Target, a nitroreductase from Metamycoplasmataceae (possibly a single domain of the protein): MEFQEVINKRRSIRDFRNTDVANDLITKIVAEAQKSASWANSQPWKVFAIKGEALKRVKIDHLKSSTNNDKRSSDLKSIQRSEWPKYSANNMTIFNKEISNAQISNEEFIRQNQNLFNAPVILLLCIPKNSPAWSILDLGAFSATLMLSAKNYGIDSIHAYEIVKYARPLRQVLNIPDEFDIITGIAIGYKSDSIINNFRSSRIPVKDVLTFIEK

Starting binder, a 125-residue nanobody: QVQLQESGGGLVQPGGSLRLSCAASGLTSSTAILGWFRQAPGKEREFVAMIVEPLRITDYADSVKGRFTISRDNGKNTVYLQMDSLKPEDTAVYYCAAVGIPTLGYYKPEKYDSWGQGTQVTVSS

The two are predicted to dock like this:
């Protein structure tokens, strides 16, 4: 019941208050995320928590790159929408329709991405360079556990490609060691009263996801 | 073209307060950095404060932290510098400045594209 409440309440929050998240609380959340399973207990995850003056530099530099429409330089390669498998692309089309039908403008969604959601803390989730694809799977489990742990402490989050879209300047601003690939990012904080936080994405019916094979 | 006009300067005693205003027109981006610089006689222009409103980010020179506050009106192109606990070393011409593309070099005068004419602040006992 308590776990089910966390599952039901965790959702992507796109605007945060500037209220800090204490370092010892971030430490607890990461410690809980470390309990995620991994291939042979390889524990491939490395986390850089960015806040304070470092985060100000990151946000200013990200806004510059976004304003200039700089080329993406993420360590995990993104692909064009047209290159996605049809199953996933159809689901993404439904999502785009929901955004278009929301009382929240597309400009507002774009603005929050450019501003890195006004979040007080950014977590960079990394793995060692040359890690197998199985380590990305394990990082996915780690990231999901992290966001659920945060929610249990009343902390909101968003898992967003935008955070790592410009990885080259991000590494330079933060001196991130070259032996790690920056795979994805999570913003954490306390949600604001912004109406952008009322948007909720739907899920396809479970019957389209789950098939029983009993014969 | 961006046009910047400062106002609110004057003579004040040590420990006093002043509020400077900068009216900006012709800004084409809400992501512009707006800043204050100052120049004492015989010295170079030095950074005082900056604001990037969409990011809710401000920064200050160490010499003014805790005494000066930069702010910007919602929906207006006016930026303010509230100066409290003024000292004789704050005596300078204060300039408003703008750069249309955000930069980590915001503390350097040469990074700014547009400047106001300046307003004199004199702190004297």
């Amino acid at each position: 019941m308590e776990f089910q409440e966390v599952i039901n309440k965790r959702r992507s929050i796109r605007d945060f208050r500037n209220t800090d998240v204490a370092n010892d609380l971030i430490t607890k959340i990461v410690a809980e995320a470390q309990k995620s399973a991994s291939w042979a207990n390889s524990q491939p995850w490395k986390v850089f928590a960015i806040k304070g003056e470092a985060l100000k530099r990151v946000k200013i530099d990200h806004l510059k790159s976004s304003t200039n429409n700089d080329k993406r330089s993420s360590d995990l390669k993104s692909i064009q929408r047209s290159e996605w498998p049809k199953y996933s692309a159809n689901n993404m089309t439904i999502f785009n329709k929901e955004i278009s039908n929301a009382q929240i403008s597309n400009e507002e969604f774009i603005r929050q991405n450019q501003n890195l959601f006004n979040a007080p803390v950014i977590l960079l989730l990394c793995i060692p360079k040359n890690s197998p694809a199985w380590s990305i799977l394990d990082l996915g489990a780690f990231s999901a556990t992290l966001m659920l742990s945060a929610k249990n402490y009343g902390i909101d989050s968003i898992h967003a490609y935008e955070i790592v879209k410009y990885a080259r300047p991000l590494r330079q601003v933060l001196n991130i060691p070259d032996e790690f690939d920056i795979i994805t990012g999570i913003a954490i904080g306390y949600k604001s009263d912004s109406i952008i936080n009322n948007f909720r994405s739907s899920r396809i019916p479970v019957k389209d996801v789950l098939t029983f094979i009993e014969k | 073209q961006v046009q910047l006009q400062e106002s609110g300067g004057g003579l004040v005693q040590p420990g006093g307060s002043l509020r400077l205003s900068c009216a900006a027109s012709g800004l084409t981006s809400s992501t512009a950095i707006l800043g204050w610089f100052r120049q004492a006689p015989g010295k170079e222009r030095e950074f005082v404060a900056m604001i990037v409103e969409p990011l809710r980010i401000t920064d200050y020179a160490d010499s003014v932290k805790g005494r000066f506050t930069i702010s910007r009106d919602n929906g207006k192109n006016t930026v303010y510098l509230q100066m409290d606990s003024l000292k004789p070393e704050d005596t300078a011409v204060y300039y408003c400045a703008a750069v249309g593309i955000p930069t980590l070099g915001y503390y350097k005068p040469e990074k700014y594209d547009s400047w106001g004419q300046g307003t004199q602040v004199t702190v004297s006992s």

The site is mostly helical and centres on the target's K56 to N68 stretch, where I60 and L63 form a hydrophobic patch among charged and polar residues, with N115 and N118 alongside. In the starting design, binder L55 and I57 in CDR2 lie against this patch, and binder R56 reaches out to target D15, F16 and N118. CDR1 contributes T31, and CDR3 adds I101, P102, L104 and Y106. Residues are numbered sequentially along each chain, not by an antibody scheme. All structures and outcomes here come from a structure prediction model, so real binding may differ.

The first candidate is L55E/I101L. Binder L55 rests against target K59, I60, L63 and N115, while binder I101 touches target N68. Against the starting design, the pair likely loses on binding by a wide margin. The variant cannot be placed on the target with confidence. Putting a carboxylate against I60 and L63 is a plausible cause, though its effect cannot be separated from that of I101L.

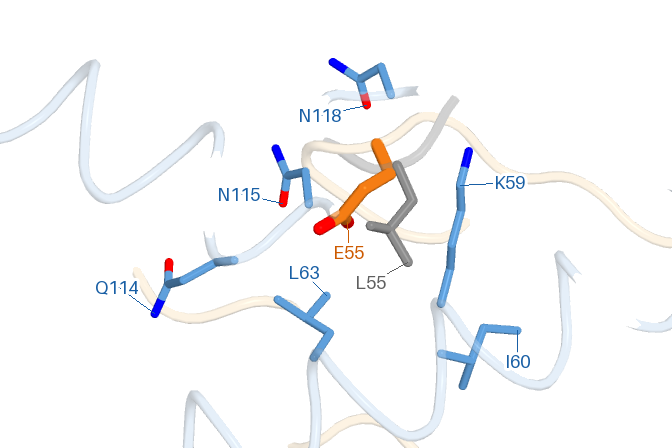
L55E laid onto the earlier design's pose, with the old side chain in gray, the new one in orange, and target K59, I60, L63, Q114, N115 and N118 in blue. In every panel, a dashed line is a polar contact in that particular model; the text follows the consensus of the predictions, so the two can differ.

L34M changes a CDR1 residue that has no consistent contact with the target. Given this replacement, the variant is expected to roughly equal the starting design in binding. Methionine also stays off the target, and exchanging similar hydrophobic side chains outside the interface probably matters little. The binder keeps L34.

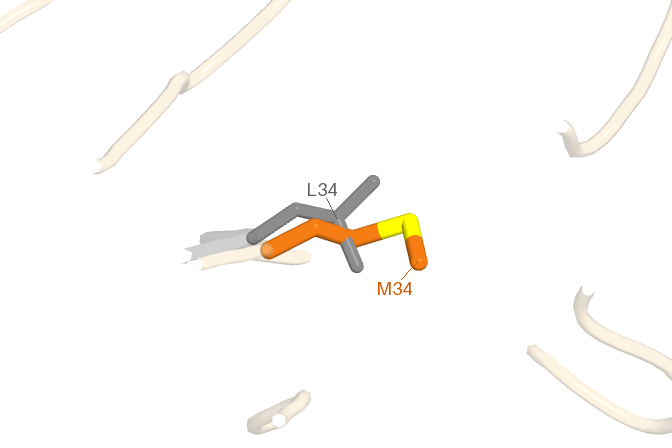
L34M, with no target residue near enough to draw.

L55P changes only the leucine that lies on target K59, I60, L63 and N115. Applied to the starting design, it is predicted to yield a much looser binder. No reliable bound arrangement emerges. Proline has less reach than leucine and restricts the backbone, either of which could unsettle the fit of CDR2 on the patch.

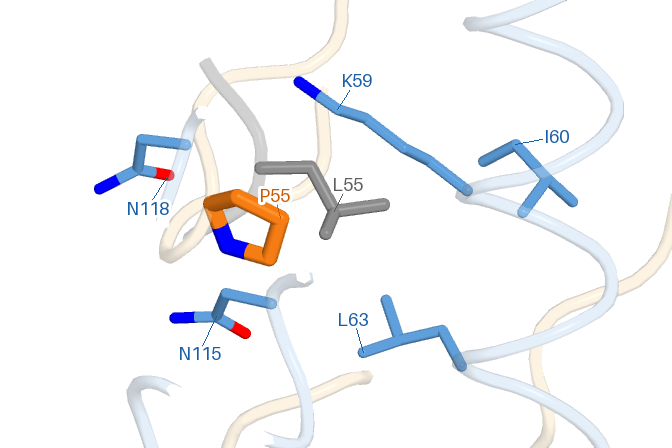
L55P beside target K59, I60, L63, N115 and N118.

T31L replaces the CDR1 threonine that touches target L63. Against the starting design, still the best so far, it likely loses on binding. The leucine finds no lasting contact, and although binder V52 now meets target I60, binder R56 loses its salt bridge to target D15 and its packing against N118. The larger side chain may not fit where threonine sits, shifting the binder on the site.

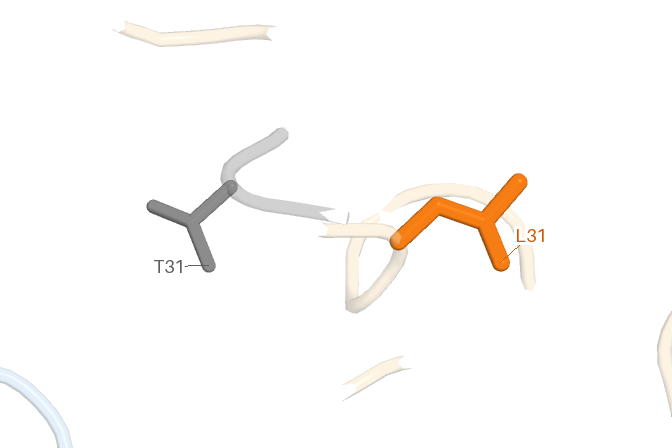
T31L with the old binder laid onto the new pose and no target residue close enough to show.

R56S/Y106A shortens two side chains. Binder R56 forms a salt bridge with target D15, hydrogen bonds to the backbone of F16 and leans on N118, while binder Y106 touches target I60. Given both replacements, the variant is expected to fall far short of the best design so far in binding. Its position on the target is too uncertain to assign contacts. Removing two large side chains probably takes support from both CDR2 and CDR3, but the share of each is unknown.

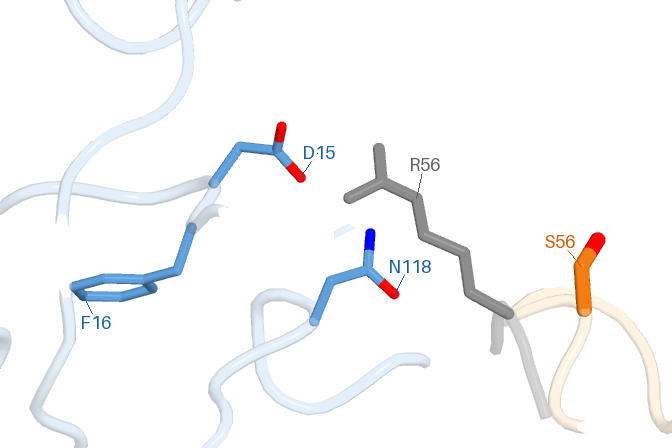
R56S laid onto the earlier design's pose, near target D15, F16 and N118.

G105E puts an acidic side chain on a CDR3 glycine that makes no regular contact with the target. Applied to this binder, it yields tighter predicted binding, and E105 is carried forward. The glutamate does not engage the target either, and binder R56 gives up its salt bridge to target D15 and its packing on N118. The contacts do not explain the gain, though replacing glycine may make the loop less flexible.

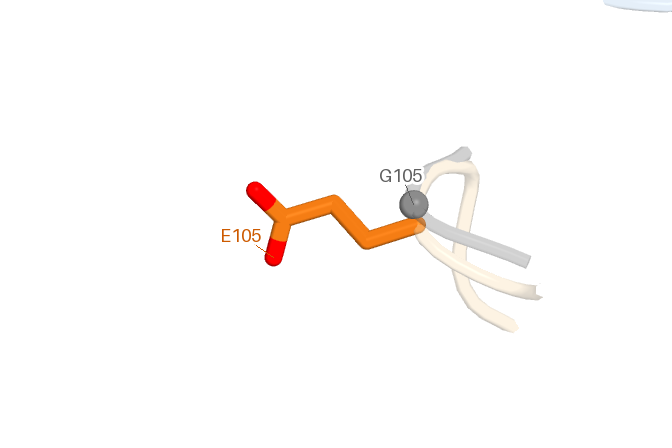
G105E, with no target residue within drawing distance.

G100R replaces another CDR3 glycine, one that only grazes target T67. Against the best design so far, it likely wins on binding, so R100 joins E105. The arginine has no persistent partner on the target, while binder R56 regains its contact with target N118. An indirect effect on loop shape is possible, but the contacts give no clear reason.

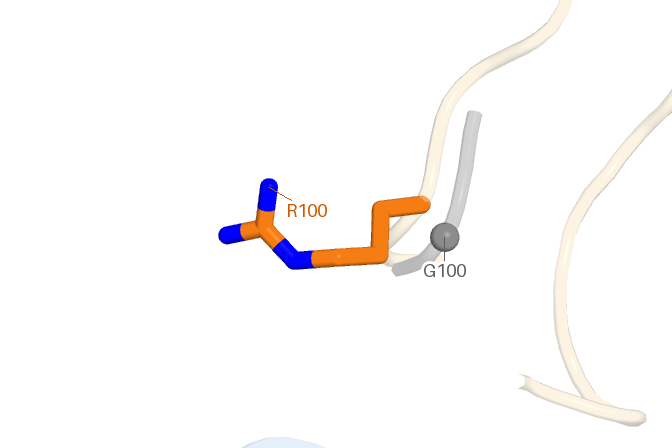
G100R, with no target residue close enough to appear.

P102N replaces the CDR3 proline that now sits against target L63, K64 and T67. With it, the variant is expected to bind far less well than the best design so far. The asparagine only brushes K64, and binder T31 loses a hydrogen bond to target T67. Binder I101 moves onto target I60 and L63, and binder T58 gains a backbone hydrogen bond to target K56, apparently without making up the loss. Proline probably supplies both a compact nonpolar surface and a backbone shape that suits the helix.

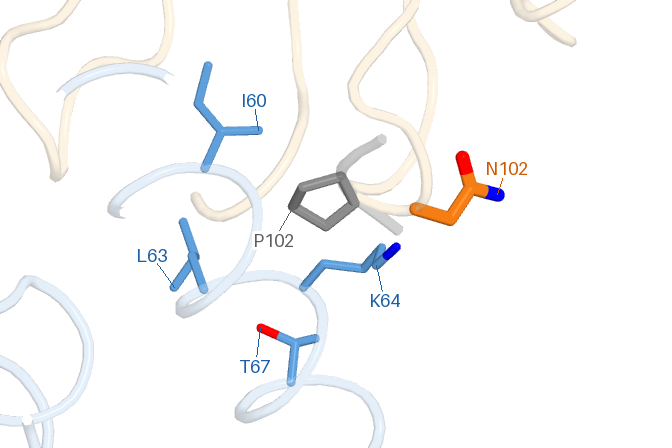
P102N among target I60, L63, K64 and T67.

R56I puts a branched hydrophobic residue in place of the arginine that leans on target N118. In this binder, it is predicted to loosen binding. The isoleucine makes no stable contact, although binder V52 picks up target I60 and binder P54 picks up target L63. Isoleucine may simply be too short to reach N118.

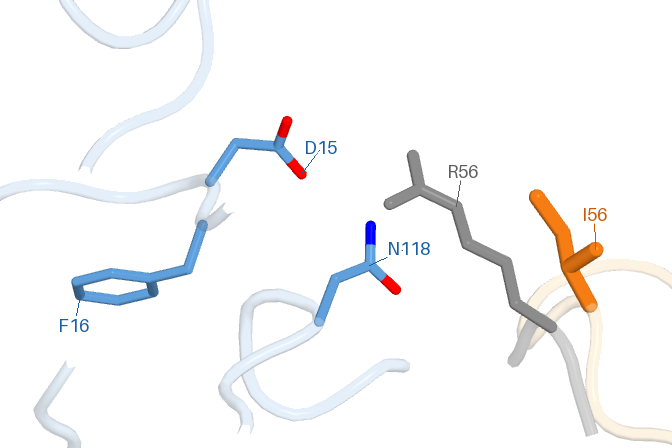
R56I with target D15, F16 and N118.

R56L exchanges the same arginine, again in contact with target N118, for leucine. Against the best design so far, it likely loses on binding. Leucine also fails to hold the target. Binder V52 gains target I60, and binder P102 slips off target T67. Since both isomers fare alike, the cost more likely comes from losing arginine's length or polar character than from a particular branching pattern.

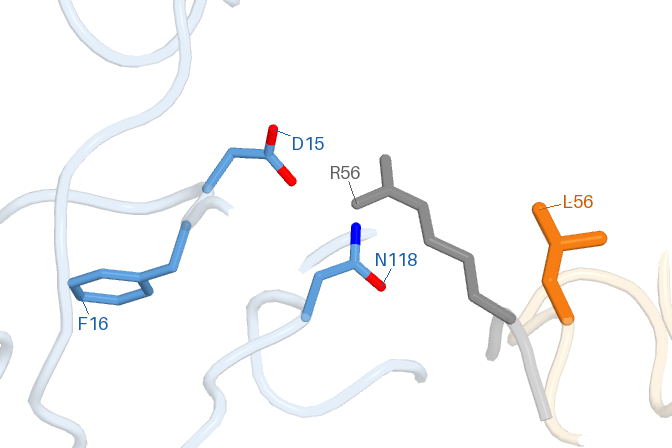
R56L with target D15, F16 and N118.

L55M/L104S alters two leucines: binder L55, on target K59, I60, L63 and N115, and binder L104, on target R57 and I60. Given this pair, the variant is expected to fall well short of the best design so far in binding. M55 keeps the other contacts but lets go of I60, and S104 trades its packing for a hydrogen bond to target D61. Binder T58 gains a backbone hydrogen bond to target K56, while binder D59 comes close to the like-charged target E53. Uncovering I60 at both positions may explain the large loss, though neither replacement is tested alone.

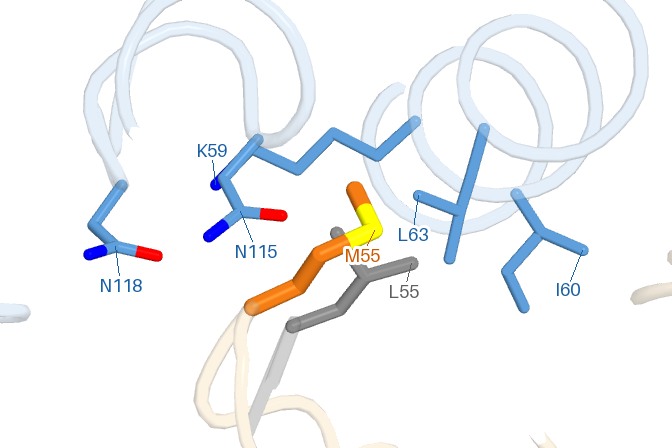
L55M beside target K59, I60, L63, N115 and N118.

P54G/P102F replaces two prolines. Binder P54 makes only glancing contact with target N115 and N118, whereas binder P102 lies on target L63, K64 and T67. Applied together, the replacements yield a far looser binder in the prediction. The model finds no dependable placement for it. Glycine may slacken CDR2 and phenylalanine may crowd the helix, but these possibilities cannot be told apart.

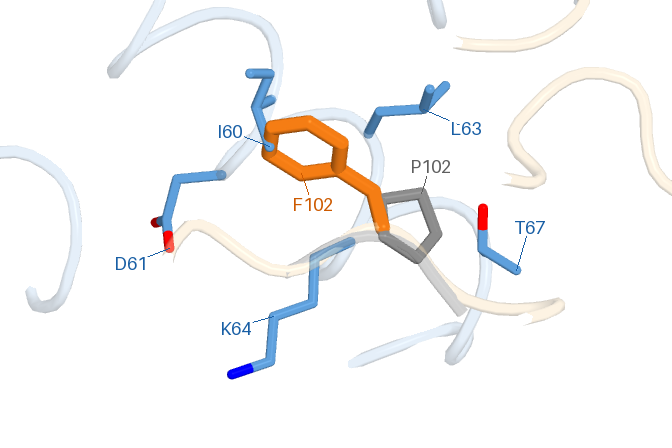
P102F laid onto the earlier design's pose, with target I60, D61, L63, K64 and T67.

T31S removes a methyl group from the threonine that touches target L63 and hydrogen bonds to T67. Against the best design so far, it likely ties on binding, and T31 stays. Serine preserves both interactions and also packs against T67. The methyl group therefore seems dispensable at a position where leucine appears too bulky.

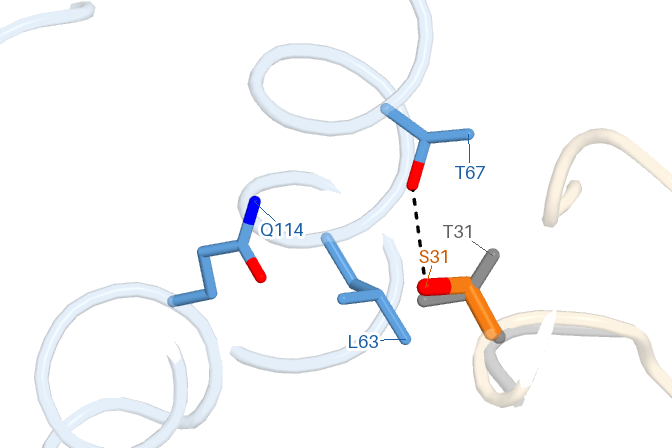
T31S near target L63, T67 and Q114.

L55P comes up again, now in the binder carrying R100 and E105, where L55 still contacts target K59, I60, L63 and N115. With this replacement, the variant is expected to fall short of the best design so far in binding. This time it has a defined pose, in which proline retains K59, L63 and N115 but misses I60. Binder P54 settles on target N115, and binder T58 gains a backbone hydrogen bond to target K56. Methionine also misses I60, which suggests that reaching it is part of leucine's value here.

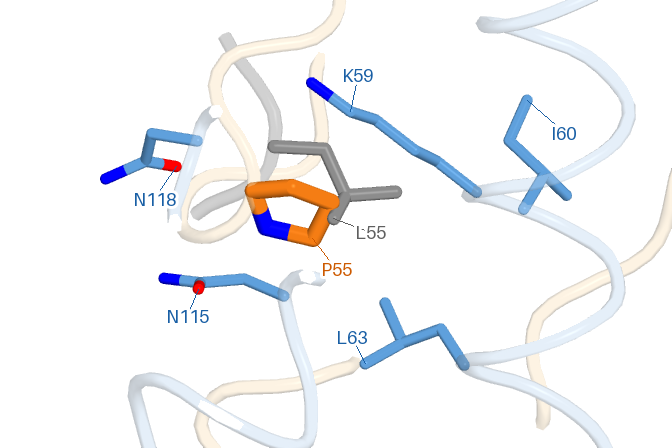
L55P with target K59, I60, L63, N115 and N118.

T31S/P54L changes the threonine that contacts target L63 and T67 along with the proline that skims target N115 and N118. Applied to this binder, the pair is predicted to yield tighter binding, and both replacements are carried forward. L54 spreads across target L63, R111, Q114 and N115, while S31 keeps L63 but lacks the hydrogen bond to T67. Because T31S alone is about neutral, the gain probably comes from the leucine, which can cover L63 and the nonpolar parts of the neighbouring polar side chains.

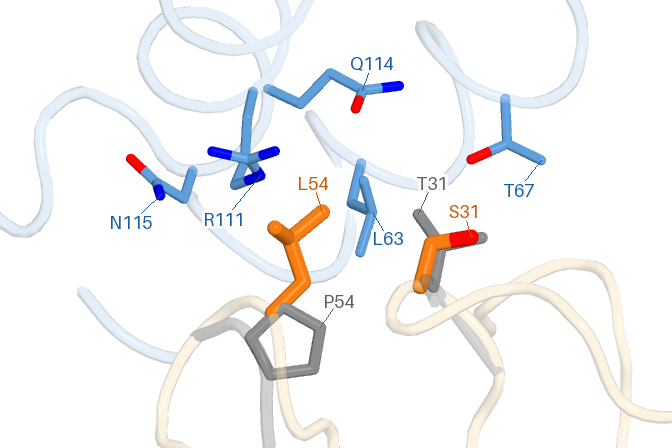
P54L and T31S with target L63, T67, R111, Q114 and N115.

L54P/P102V restores proline in place of the leucine on target L63, R111, Q114 and N115, and replaces the proline on target L63 and K64. Against the best design so far, this candidate likely loses heavily on binding. P54 makes only a backbone hydrogen bond to N115. V102 touches target I60, L63 and K64, but binder I101 loses target T67. Giving up the L54 packing probably accounts for some of the loss, and valine may not hold CDR3 in the shape that proline does.

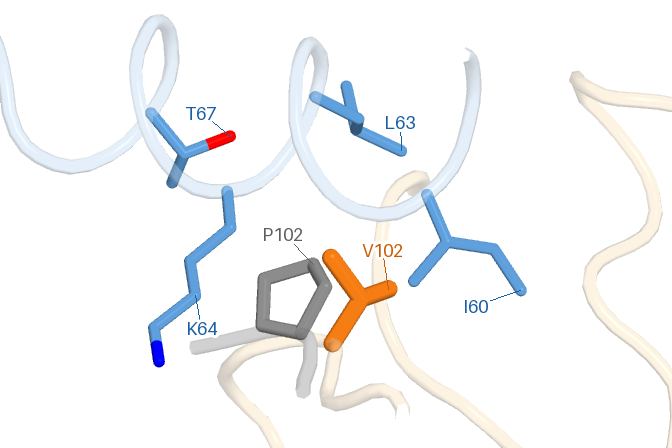
P102V among target I60, L63, K64 and T67.

The best design overall carries T31S/P54L/G100R/G105E. Its interface is modelled with confidence, and it is predicted to bind far better than the starting design.

Final binder: QVQLQESGGGLVQPGGSLRLSCAASGLTSSSAILGWFRQAPGKEREFVAMIVELLRITDYADSVKGRFTISRDNGKNTVYLQMDSLKPEDTAVYYCAAVRIPTLEYYKPEKYDSWGQGTQVTVSS

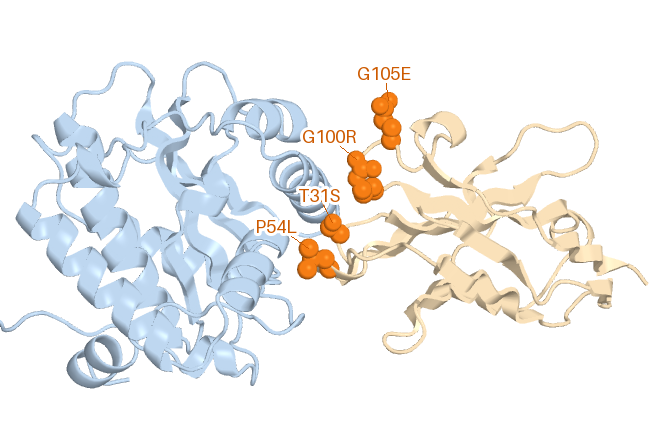
The whole final complex, with the target in pale blue, the binder in pale orange and the side chains that differ from the start as orange spheres.

The predictions favor a binder that covers target I60 and L63 with well-fitted nonpolar side chains from both CDR2 and CDR3. In CDR2, that means leucine at 55 to reach both residues, leucine at 54 to extend the contact to target R111, Q114 and N115, and I57 along target K56, K59 and I60. In CDR3, it means proline at 102 against target L63 and K64, with I101, L104 and Y106 completing the surface. Those three are changed only in pairs with other positions, and I57 is never changed, so their individual needs are less certain.

Around this core, the predictions prefer a small hydroxyl-bearing residue at binder position 31 and arginine at 56, even without its salt bridge. They also favor R100 and E105 over glycine, although neither holds the target directly. They weigh against leucine at 31, proline at 55, isoleucine or leucine at 56 and asparagine at 102, and more generally against giving up packing on the hydrophobic patch in return for a hydrogen bond nearby.